The target is a PadR family transcriptional regulator from Pseudonocardia.

Target sequence: MMRSYVQAHLDLLLLAAIRAEPGDGAAVIRHLRERSGGKFAPSSQRVYAALHHLERNRLVERYPEPRRYTLTNSGRRSLEMKRKELDSFVAGVHAVLGQGGAKARPTRAPAASPGSRSPRRG

Starting nanobody, numbered sequentially along its chain: QVQLQESGGGLVQAGGSLRLSCAASGSTSRIYYMGWYRQAPGKQREFVAISGTFSTKYAGSVKGRFTISRDNAKNTVYLQMNSLEPEDTAVYYCNVEDADGDYWGQGTQVTVSA

Predicted complex (target, then binder):
């Protein structure tokens, strides 16, 4: 179950990890595991395939010395869009689960992005 | 598992040329990066050149003199080294990255005499 959710949001998680701590693929995997308390442990194979996809789409750039990924400007924008889309989805899920007929709820729901809604690529 | 076969090293006089080759075999088709690093005696291994699917990069010290190229059908990377200088003397290592991590060759000696 957790594996499916991690895979569905892997691009978001990788962009976030790289923004926070530019590094190589091993460092990115370690970052995700540590920051999630062990909950996010995608395989090396899936992480490297997704990193290649992000590079193909010019969302990250790989430097050879030291070996590290960094976000491009497009990568930063994609990260923010994906985060807002996820926040909006989570808010919607909570509203359905906790829907009790409340009116005029004072919430600041994330604005819907006009871009892609899907968190996964490929 | 990926196995790397390097060749093309040797002794050359300053101003000369060498072409290194590295063939990757024994595994999967998803090699993302192929490149070259070198290590001179008493120094740390340093980057020389890398060929990725979408970009080619060189160390500043070799730009204009060295050219990296790939034959994807043979999973082989080449390093054409022109205008060699004694400071280029080192063991040259092939490096390949695929979905499972990275692999290093055993190295090939390049010696440039004055």
């Amino acid at each position: 179950m957790m594996r499916s959710y991690v895979q569905a949001h892997l691009d978001l998680l990788l962009l976030a990890a790289i923004r926070a701590e530019p590094g190589d693929g091993a460092a990115v995997i370690r970052h995700l595991r540590e920051r999630s308390g062990g909950k996010f442990a995608p395989s090396s194979q899936r992480v490297y395939a997704a990193l290649h996809h992000l590079e193909r789409n010019r969302l990250v750039e790989r430097y050879p010395e030291p070996r590290r990924y960094t976000l491009t400007n497009s990568g930063r924008r994609s990260l923010e869009m994906k985060r807002k889309e996820l926040d909006s989805f989570v808010a919607g899920v909570h509203a359905v689960l906790g829907q009790g007929g409340a009116k005029a709820r004072p919430t600041r729901a994330p604005a819907a992005s006009p871009g892609s809604r899907s968190p996964r690529r490929g | 598992q990926v196995q790397l076969q390097e060749s093309g090293g040797g002794l050359v006089q300053a101003g000369g040329s060498l072409r290194l080759s590295c063939a990757a075999s024994g595994s999967t088709s998803r090699i993302y990066y192929m490149g070259w690093y070198r290590q001179a005696p008493g120094k740390q291994r340093e980057f020389v050149a890398i060929s990725g699917t979408f970009s080619t990069k060189y160390a500043g010290s070799v730009k204009g003199r060295f050219t990296i190229s790939r034959d994807n059908a043979k999973n082989t990377v080449y390093l054409q080294m022109n205008s060699l200088e004694p400071e280029d003397t080192a063991v040259y290592y092939c490096n390949v990255e695929d979905a499972d991590g990275d692999y290093w060759g055993q190295g090939t000696q390049v010696t440039v005499s004055a």

Every structure here, and every gain, loss or tie, is a computational estimate rather than a measurement.

## Round 1

Editing Glu97 to Arg in the binder's CDR3 is predicted to weaken binding. Glu97 forms a salt bridge with target Arg62, whereas the variant cannot be placed reliably on the target. Reversing the charge probably turns that attraction into repulsion. The starting nanobody remains the working design.

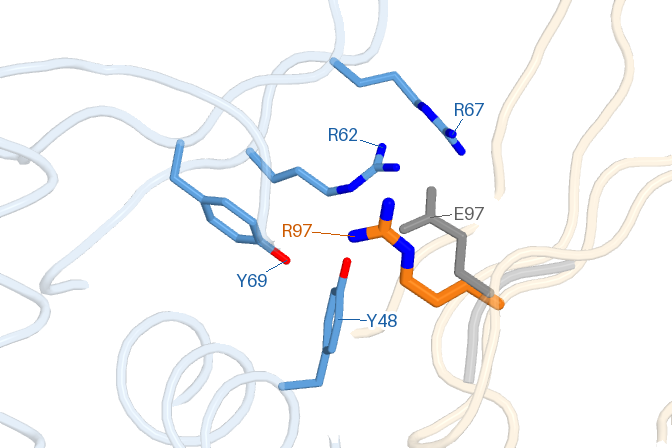
Glu97 to Arg, overlaid on the earlier pose, with the old side chain gray, the new one orange, and target Tyr48, Arg62, Arg67 and Tyr69 blue. Each close-up shows one of several predicted models, with close polar atoms joined by dashes; the text counts only contacts that most of the models share.

## Round 2

Asp100 to Gly, also in CDR3, leaves predicted affinity about the same. The aspartate only grazes target Ser44 and Gln45, and glycine still brushes Ser44, so this acid seems to contribute little. The edit is not kept.

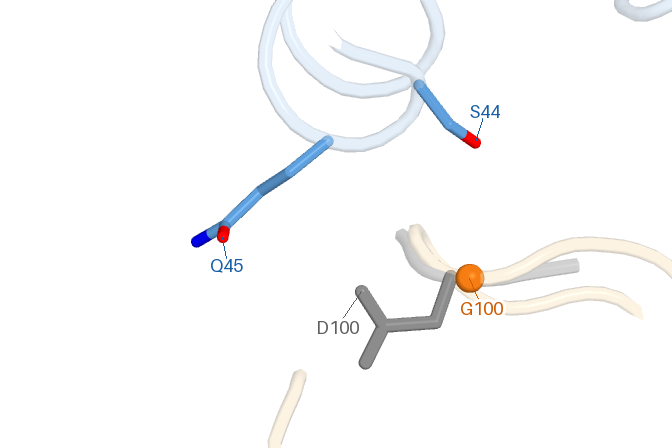
Asp100 to Gly beside target Ser44 and Gln45.

## Round 3

Ile50 to Lys and Lys57 to Gly in CDR2, with Glu97 to Gly and Ala99 to His in CDR3, come out behind in the prediction. No dependable pose emerges. The edits remove the side chains that form salt bridges with target Glu61 and Arg62, and put a positive charge at position 50, near Arg62. Any of these could hurt, and the set is discarded.

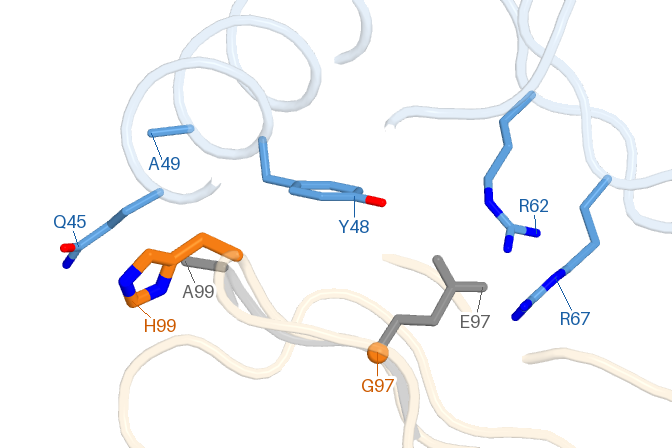
Ala99 to His and Glu97 to Gly, overlaid on the earlier pose near target Gln45, Arg62 and Arg67.

## Round 4

Tyr32 to Gly in CDR1 joins Ile50 to Leu, Phe54 to Asn and Ser55 to Asp in CDR2, and the modelled interaction is essentially unchanged. Both aromatic contacts with target His52 go, while Asn54 hydrogen-bonds to target Glu55 and rests against Arg58. Binder Asp55, however, brings a like charge close to Glu55. Gains and losses may cancel, and the working design stays.

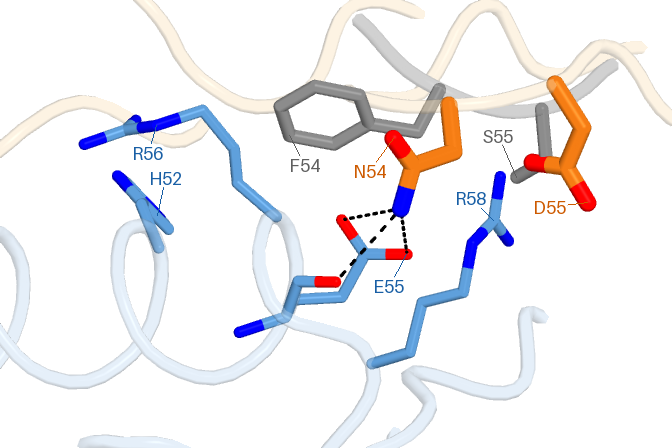
Phe54 to Asn and Ser55 to Asp among target His52, Glu55, Arg56 and Arg58.

## Round 5

Arg30 to Thr, Ile50 to Asp, Phe54 to Thr and Asn95 to Glu, spread over all three binder loops, finish level in the prediction. Asp50 gains a salt bridge with target Arg62, and Glu95 pairs with both Arg62 and Arg67. Thr54 loses the phenylalanine's packing against target His52 and Arg56. Either that loss offsets the bridges, or extra acids add little where binder Glu97 and Asp102 already serve. None is retained.

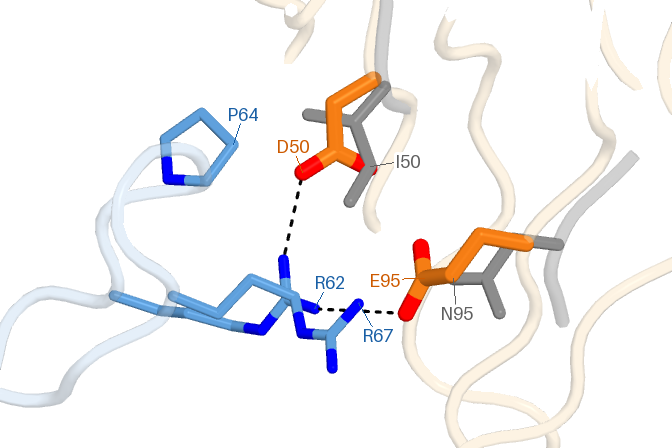
Asn95 to Glu and Ile50 to Asp with target Arg62, Pro64 and Arg67.

## Round 6

With Tyr32 to Gln in CDR1 and Ile50 to Glu, Thr53 to Ser and Lys57 to Tyr in CDR2, predicted affinity is much higher. Gln32 still lies against target His52 and adds a hydrogen bond to Glu55 on the same helix. Glu50 forms a salt bridge with target Arg62, while Ser53 makes no stable contact.

Tyr57 trades the lysine's bonds to target Glu61 and the Arg62 backbone for packing against Pro64, and aromatic rings generally pair well with proline. No single edit can take the credit, and all four enter the working design.

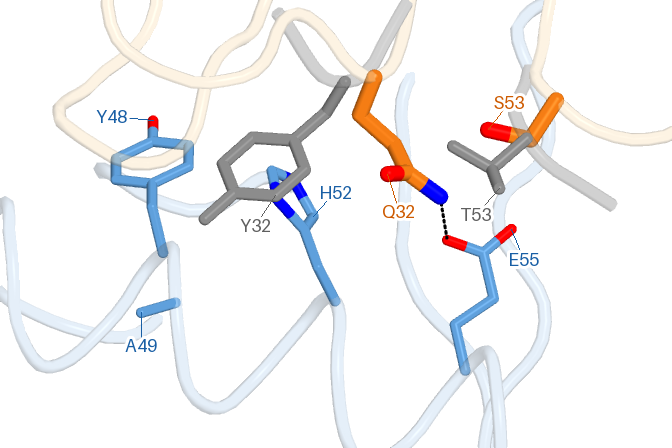
Tyr32 to Gln and Thr53 to Ser near target Tyr48, Ala49, His52 and Glu55.

## Round 7

The modelled interaction gets weaker with Tyr33 to Leu in CDR1 and Asp98 to Ser in CDR3. Leucine preserves the packing against target Arg62 but has no hydroxyl, and both the hydrogen bond and the packing with target Glu55 disappear. Position 98 hardly meets the target in either form, making the lost tyrosine the likelier cause. Both edits are dropped.

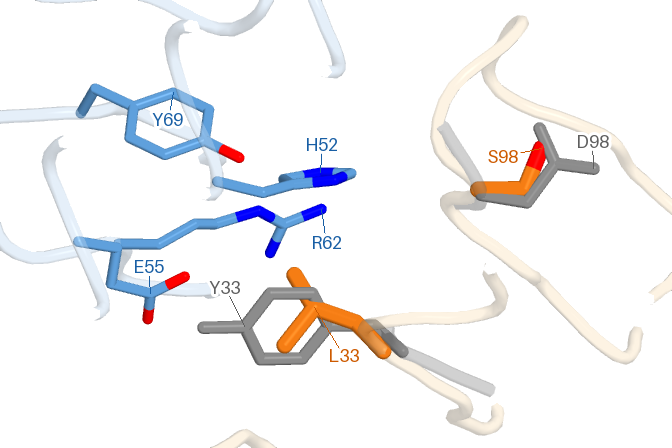
Tyr33 to Leu and Asp98 to Ser with target His52, Glu55, Arg62 and Tyr69.

## Round 8

Asp98 to Ile, Ala99 to Ser, Gly101 to Gln and Asp102 to Leu, all in CDR3, are predicted to weaken binding greatly. The variant has no trustworthy pose. Of the original residues, Asp102 is the most engaged, lying against target Tyr48 and forming a salt bridge with Arg67. Its loss is a plausible but unisolated cause, and the working design stands.

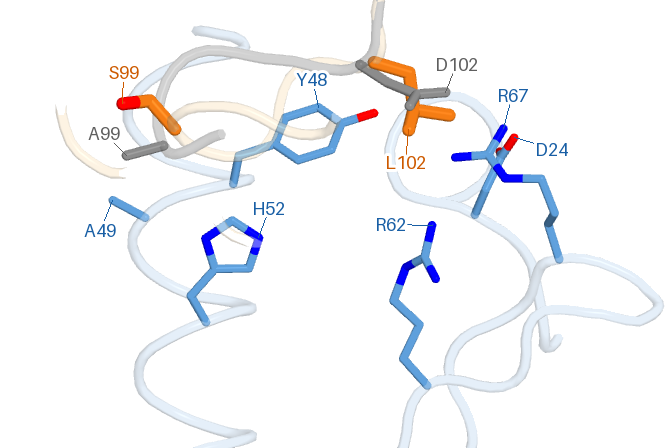
Asp102 to Leu and Ala99 to Ser, overlaid on the earlier pose near target Tyr48, His52 and Arg67.

## Round 9

Phe54 to Trp and Ser55 to Arg in CDR2 come out ahead in the prediction. In the working design, neither old residue holds a steady contact. Trp54 hydrogen-bonds to target Glu55 and packs against Glu55, Arg58, Glu61 and Thr72, while Arg55 forms a salt bridge with Glu61. Tryptophan offers a broader ring than phenylalanine and an NH donor, which may suit this polar patch. Both edits are carried forward.

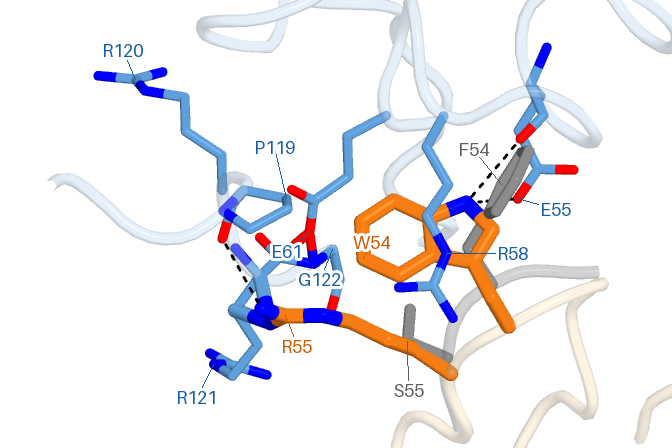
Phe54 to Trp and Ser55 to Arg near target Glu55, Arg58 and Glu61, with the old binder overlaid on the new pose.

## Round 10

Glu50 to Leu in CDR2, with Glu97 to Lys, Asp98 to Asn and Ala99 to Leu in CDR3, gives much lower predicted affinity. The binder's placement becomes uncertain. Glu97 had hydrogen-bonded to target His52 and paired with Arg62 and Arg67, so lysine probably meets repulsion. Leucine may also crowd the spot where Ala99 meets the target helix. The edits are set aside.

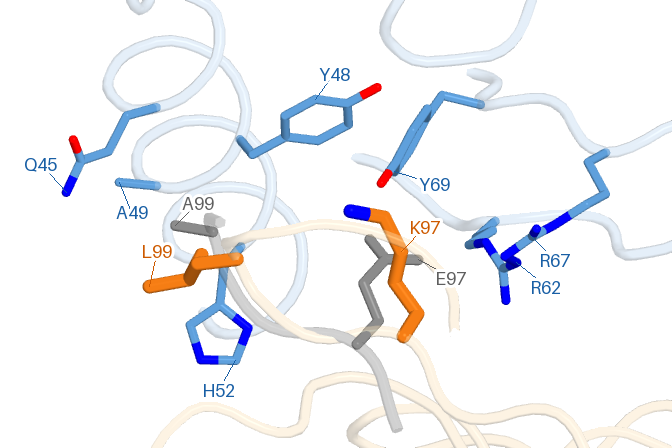
Glu97 to Lys and Ala99 to Leu with target Tyr48, His52, Arg62 and Arg67.

## Round 11

Tyr57 to Ser in CDR2 and Ala99 to Tyr in CDR3 are predicted to weaken binding. Serine gives up the ring's packing against target Tyr63 and Pro64. Where Ala99 fitted against target Gln45, Tyr48 and Ala49, the bulkier Tyr99 meets Ala49 and His52. The pose shifts, and binder Gln32 loses its hydrogen bonds to target Glu55 and Arg56. Either size change could be responsible, and neither is kept.

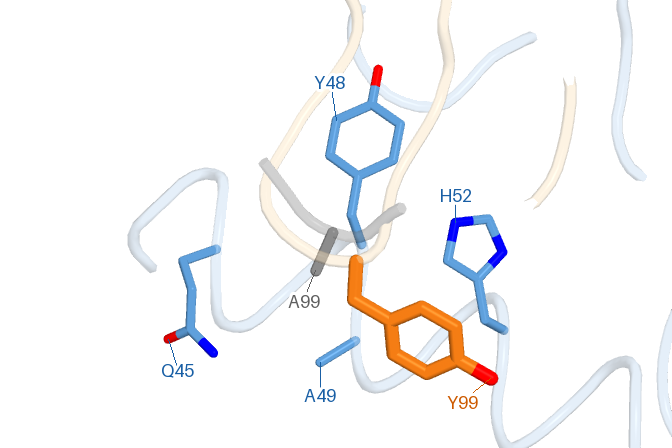
Ala99 to Tyr beside target Gln45, Tyr48, Ala49 and His52.

## Round 12

Ser53 to Pro in CDR2 makes no appreciable difference to predicted affinity. Proline loses the serine's hydrogen bond to target Glu55 and its packing against Arg56, but binder Trp54 now reaches Arg56, perhaps compensating. The working design keeps serine.

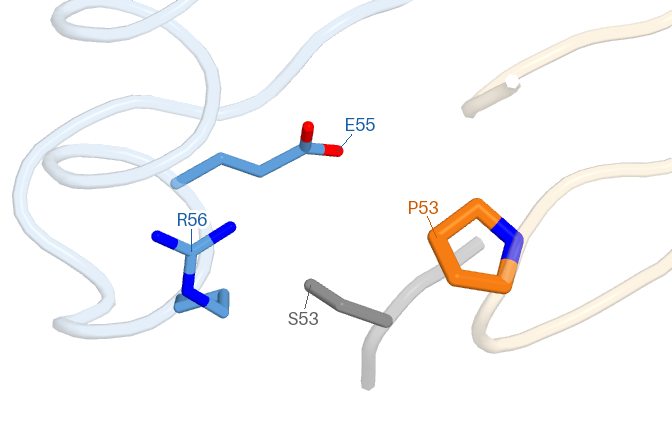
Ser53 to Pro beside target Glu55 and Arg56.

## Round 13

With Glu50 to Val in CDR2, the modelled interaction gets stronger. Valine keeps the packing against target Pro64 but gives up the salt bridge with Arg62, and binder Tyr33 gains a hydrogen bond to target Tyr69. Because binder Glu97 already pairs with Arg62, a second acid may not repay the cost of shedding its water. Val50 joins the working design.

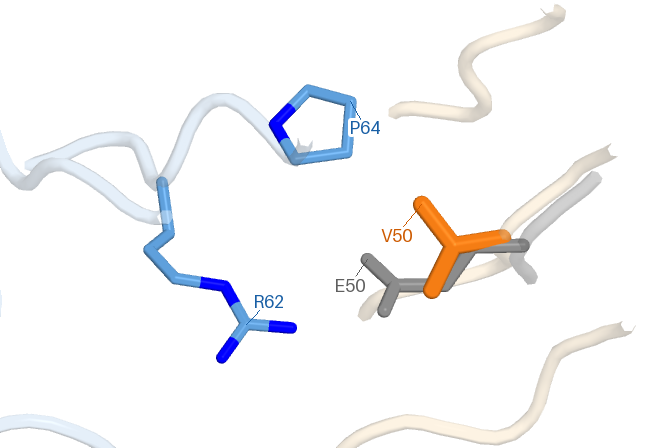
Glu50 to Val beside target Arg62 and Pro64.

## Round 14

Trp54 to Asp in CDR2 comes out far behind in the prediction. Aspartate holds none of the tryptophan's contacts with target Glu55, Arg58, Glu61 and Thr72. It is probably too small to span the patch, and the two glutamates may repel it. This lone edit supports a major role for Trp54, which stays.

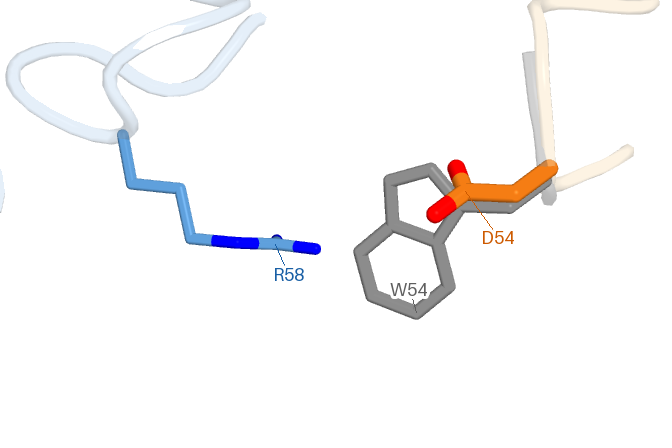
Trp54 to Asp near target Arg58, with the old binder overlaid on the new pose.

## Round 15

Thr28 to Ser and Gln32 to Tyr in CDR1, with Arg55 to Lys and Tyr57 to Glu in CDR2, sharply lower predicted affinity. Tyr32 packs against target Tyr48 and His52 but lacks the glutamine's hydrogen bonds. Lys55 pairs with target Glu55 instead of Glu61, and Glu57 only skims target Pro64. Position 28 has no stable contact either way, so the other three edits are the likelier causes. None is adopted.

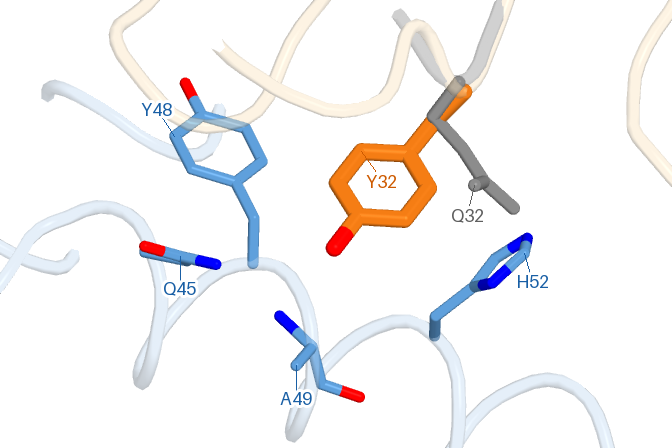
Gln32 to Tyr near target Tyr48 and His52, with the old binder overlaid on the new pose.

## Round 16

Gly52 to Ala in CDR2 is predicted to weaken binding severely. Glycine merely brushes target Glu55 and alanine makes no steady contact, so direct contacts do not explain the size of the loss. The loop may need glycine's small size or backbone freedom, as binder Gln32 and Tyr33 also lose hydrogen bonds to the target. Glycine remains.

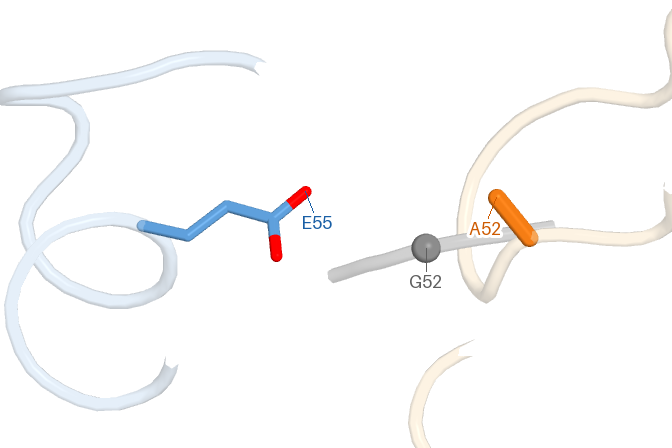
Gly52 to Ala beside target Glu55.

## Round 17

After Asn95 to Gln and Glu97 to Ser in CDR3, the modelled interaction is far weaker. No reliable pose is found. Asn95 had hydrogen-bonded to target Arg67, and a short, neutral serine cannot replace the salt bridges from Glu97 to target Arg62 and Arg67. This fits the earlier losses at position 97, although Gln95 may contribute. Both edits are rejected.

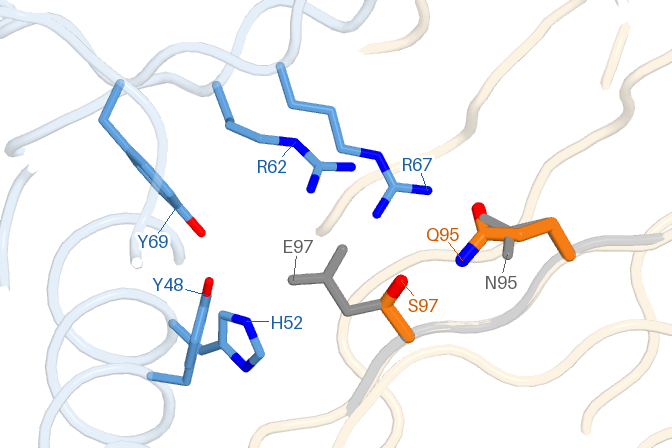
Glu97 to Ser and Asn95 to Gln, overlaid on the earlier pose near target His52, Arg62 and Arg67.

## Round 18

Arg30 to Ile in CDR1 and Ser53 to Asp in CDR2 fall far behind in the prediction. The variant cannot be positioned with confidence. Arg30 had only grazed target Gln45 and Ala49, whereas Ser53 hydrogen-bonded to target Glu55. Since proline is tolerated at position 53, repulsion between aspartate and Glu55 is more plausible than simple loss of that bond, though Ile30 may play a part. Neither edit is kept.

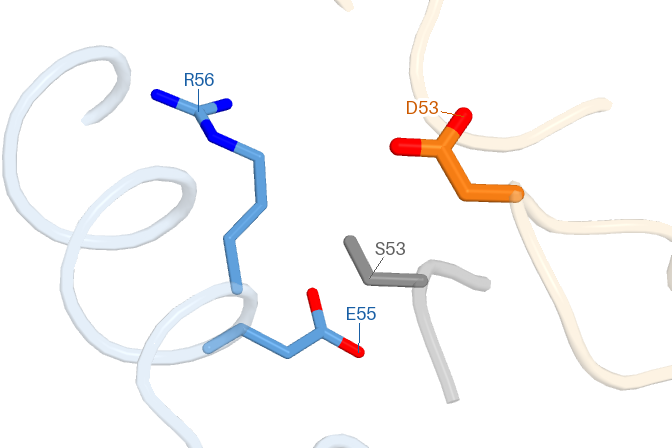
Ser53 to Asp beside target Glu55 and Arg56.

## What the predictions favor

The best design is the working design from round 13, with predicted affinity far higher than the start. Its net edits are Tyr32 to Gln, Ile50 to Val, Thr53 to Ser, Phe54 to Trp, Ser55 to Arg and Lys57 to Tyr.

Final sequence: QVQLQESGGGLVQAGGSLRLSCAASGSTSRIQYMGWYRQAPGKQREFVAVSGSWRTYYAGSVKGRFTISRDNAKNTVYLQMNSLEPEDTAVYYCNVEDADGDYWGQGTQVTVSA

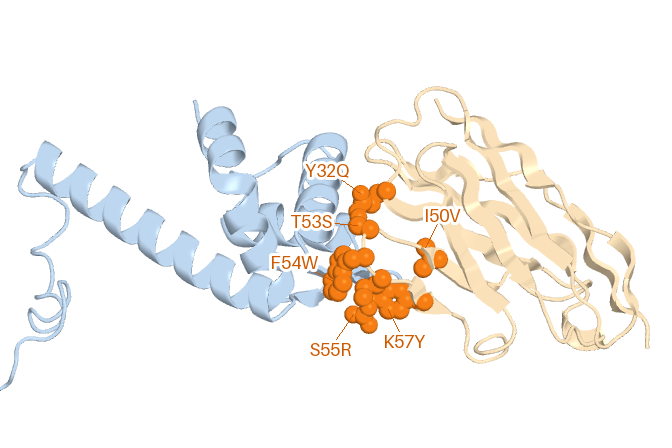
The final complex, with the target pale blue, the binder pale orange and side chains that differ from the start as orange spheres.

The predictions favor an acid at binder position 97 facing target Arg62 and Arg67, with binder Asn95 and Asp102 also engaging Arg67. Along the target helix bearing His52, Glu55 and Arg56, they favor side chains that both pack and hydrogen-bond, as binder Gln32, Tyr33 and Trp54 do. Binder Arg55 complements target Glu61, while a compact nonpolar Val50 and the aromatic Tyr57 and framework Phe47 gather around target Pro64.

The predictions argue against removing or reversing the charge at binder position 97, enlarging Gly52, or replacing Trp54 with a small acid. Less directly, combined edits caution against an acid at 53, bulk at 99, and loss of Asp102 or the rings at 33 and 57. An extra salt bridge does not guarantee higher predicted affinity, particularly where the target's charge already has a partner.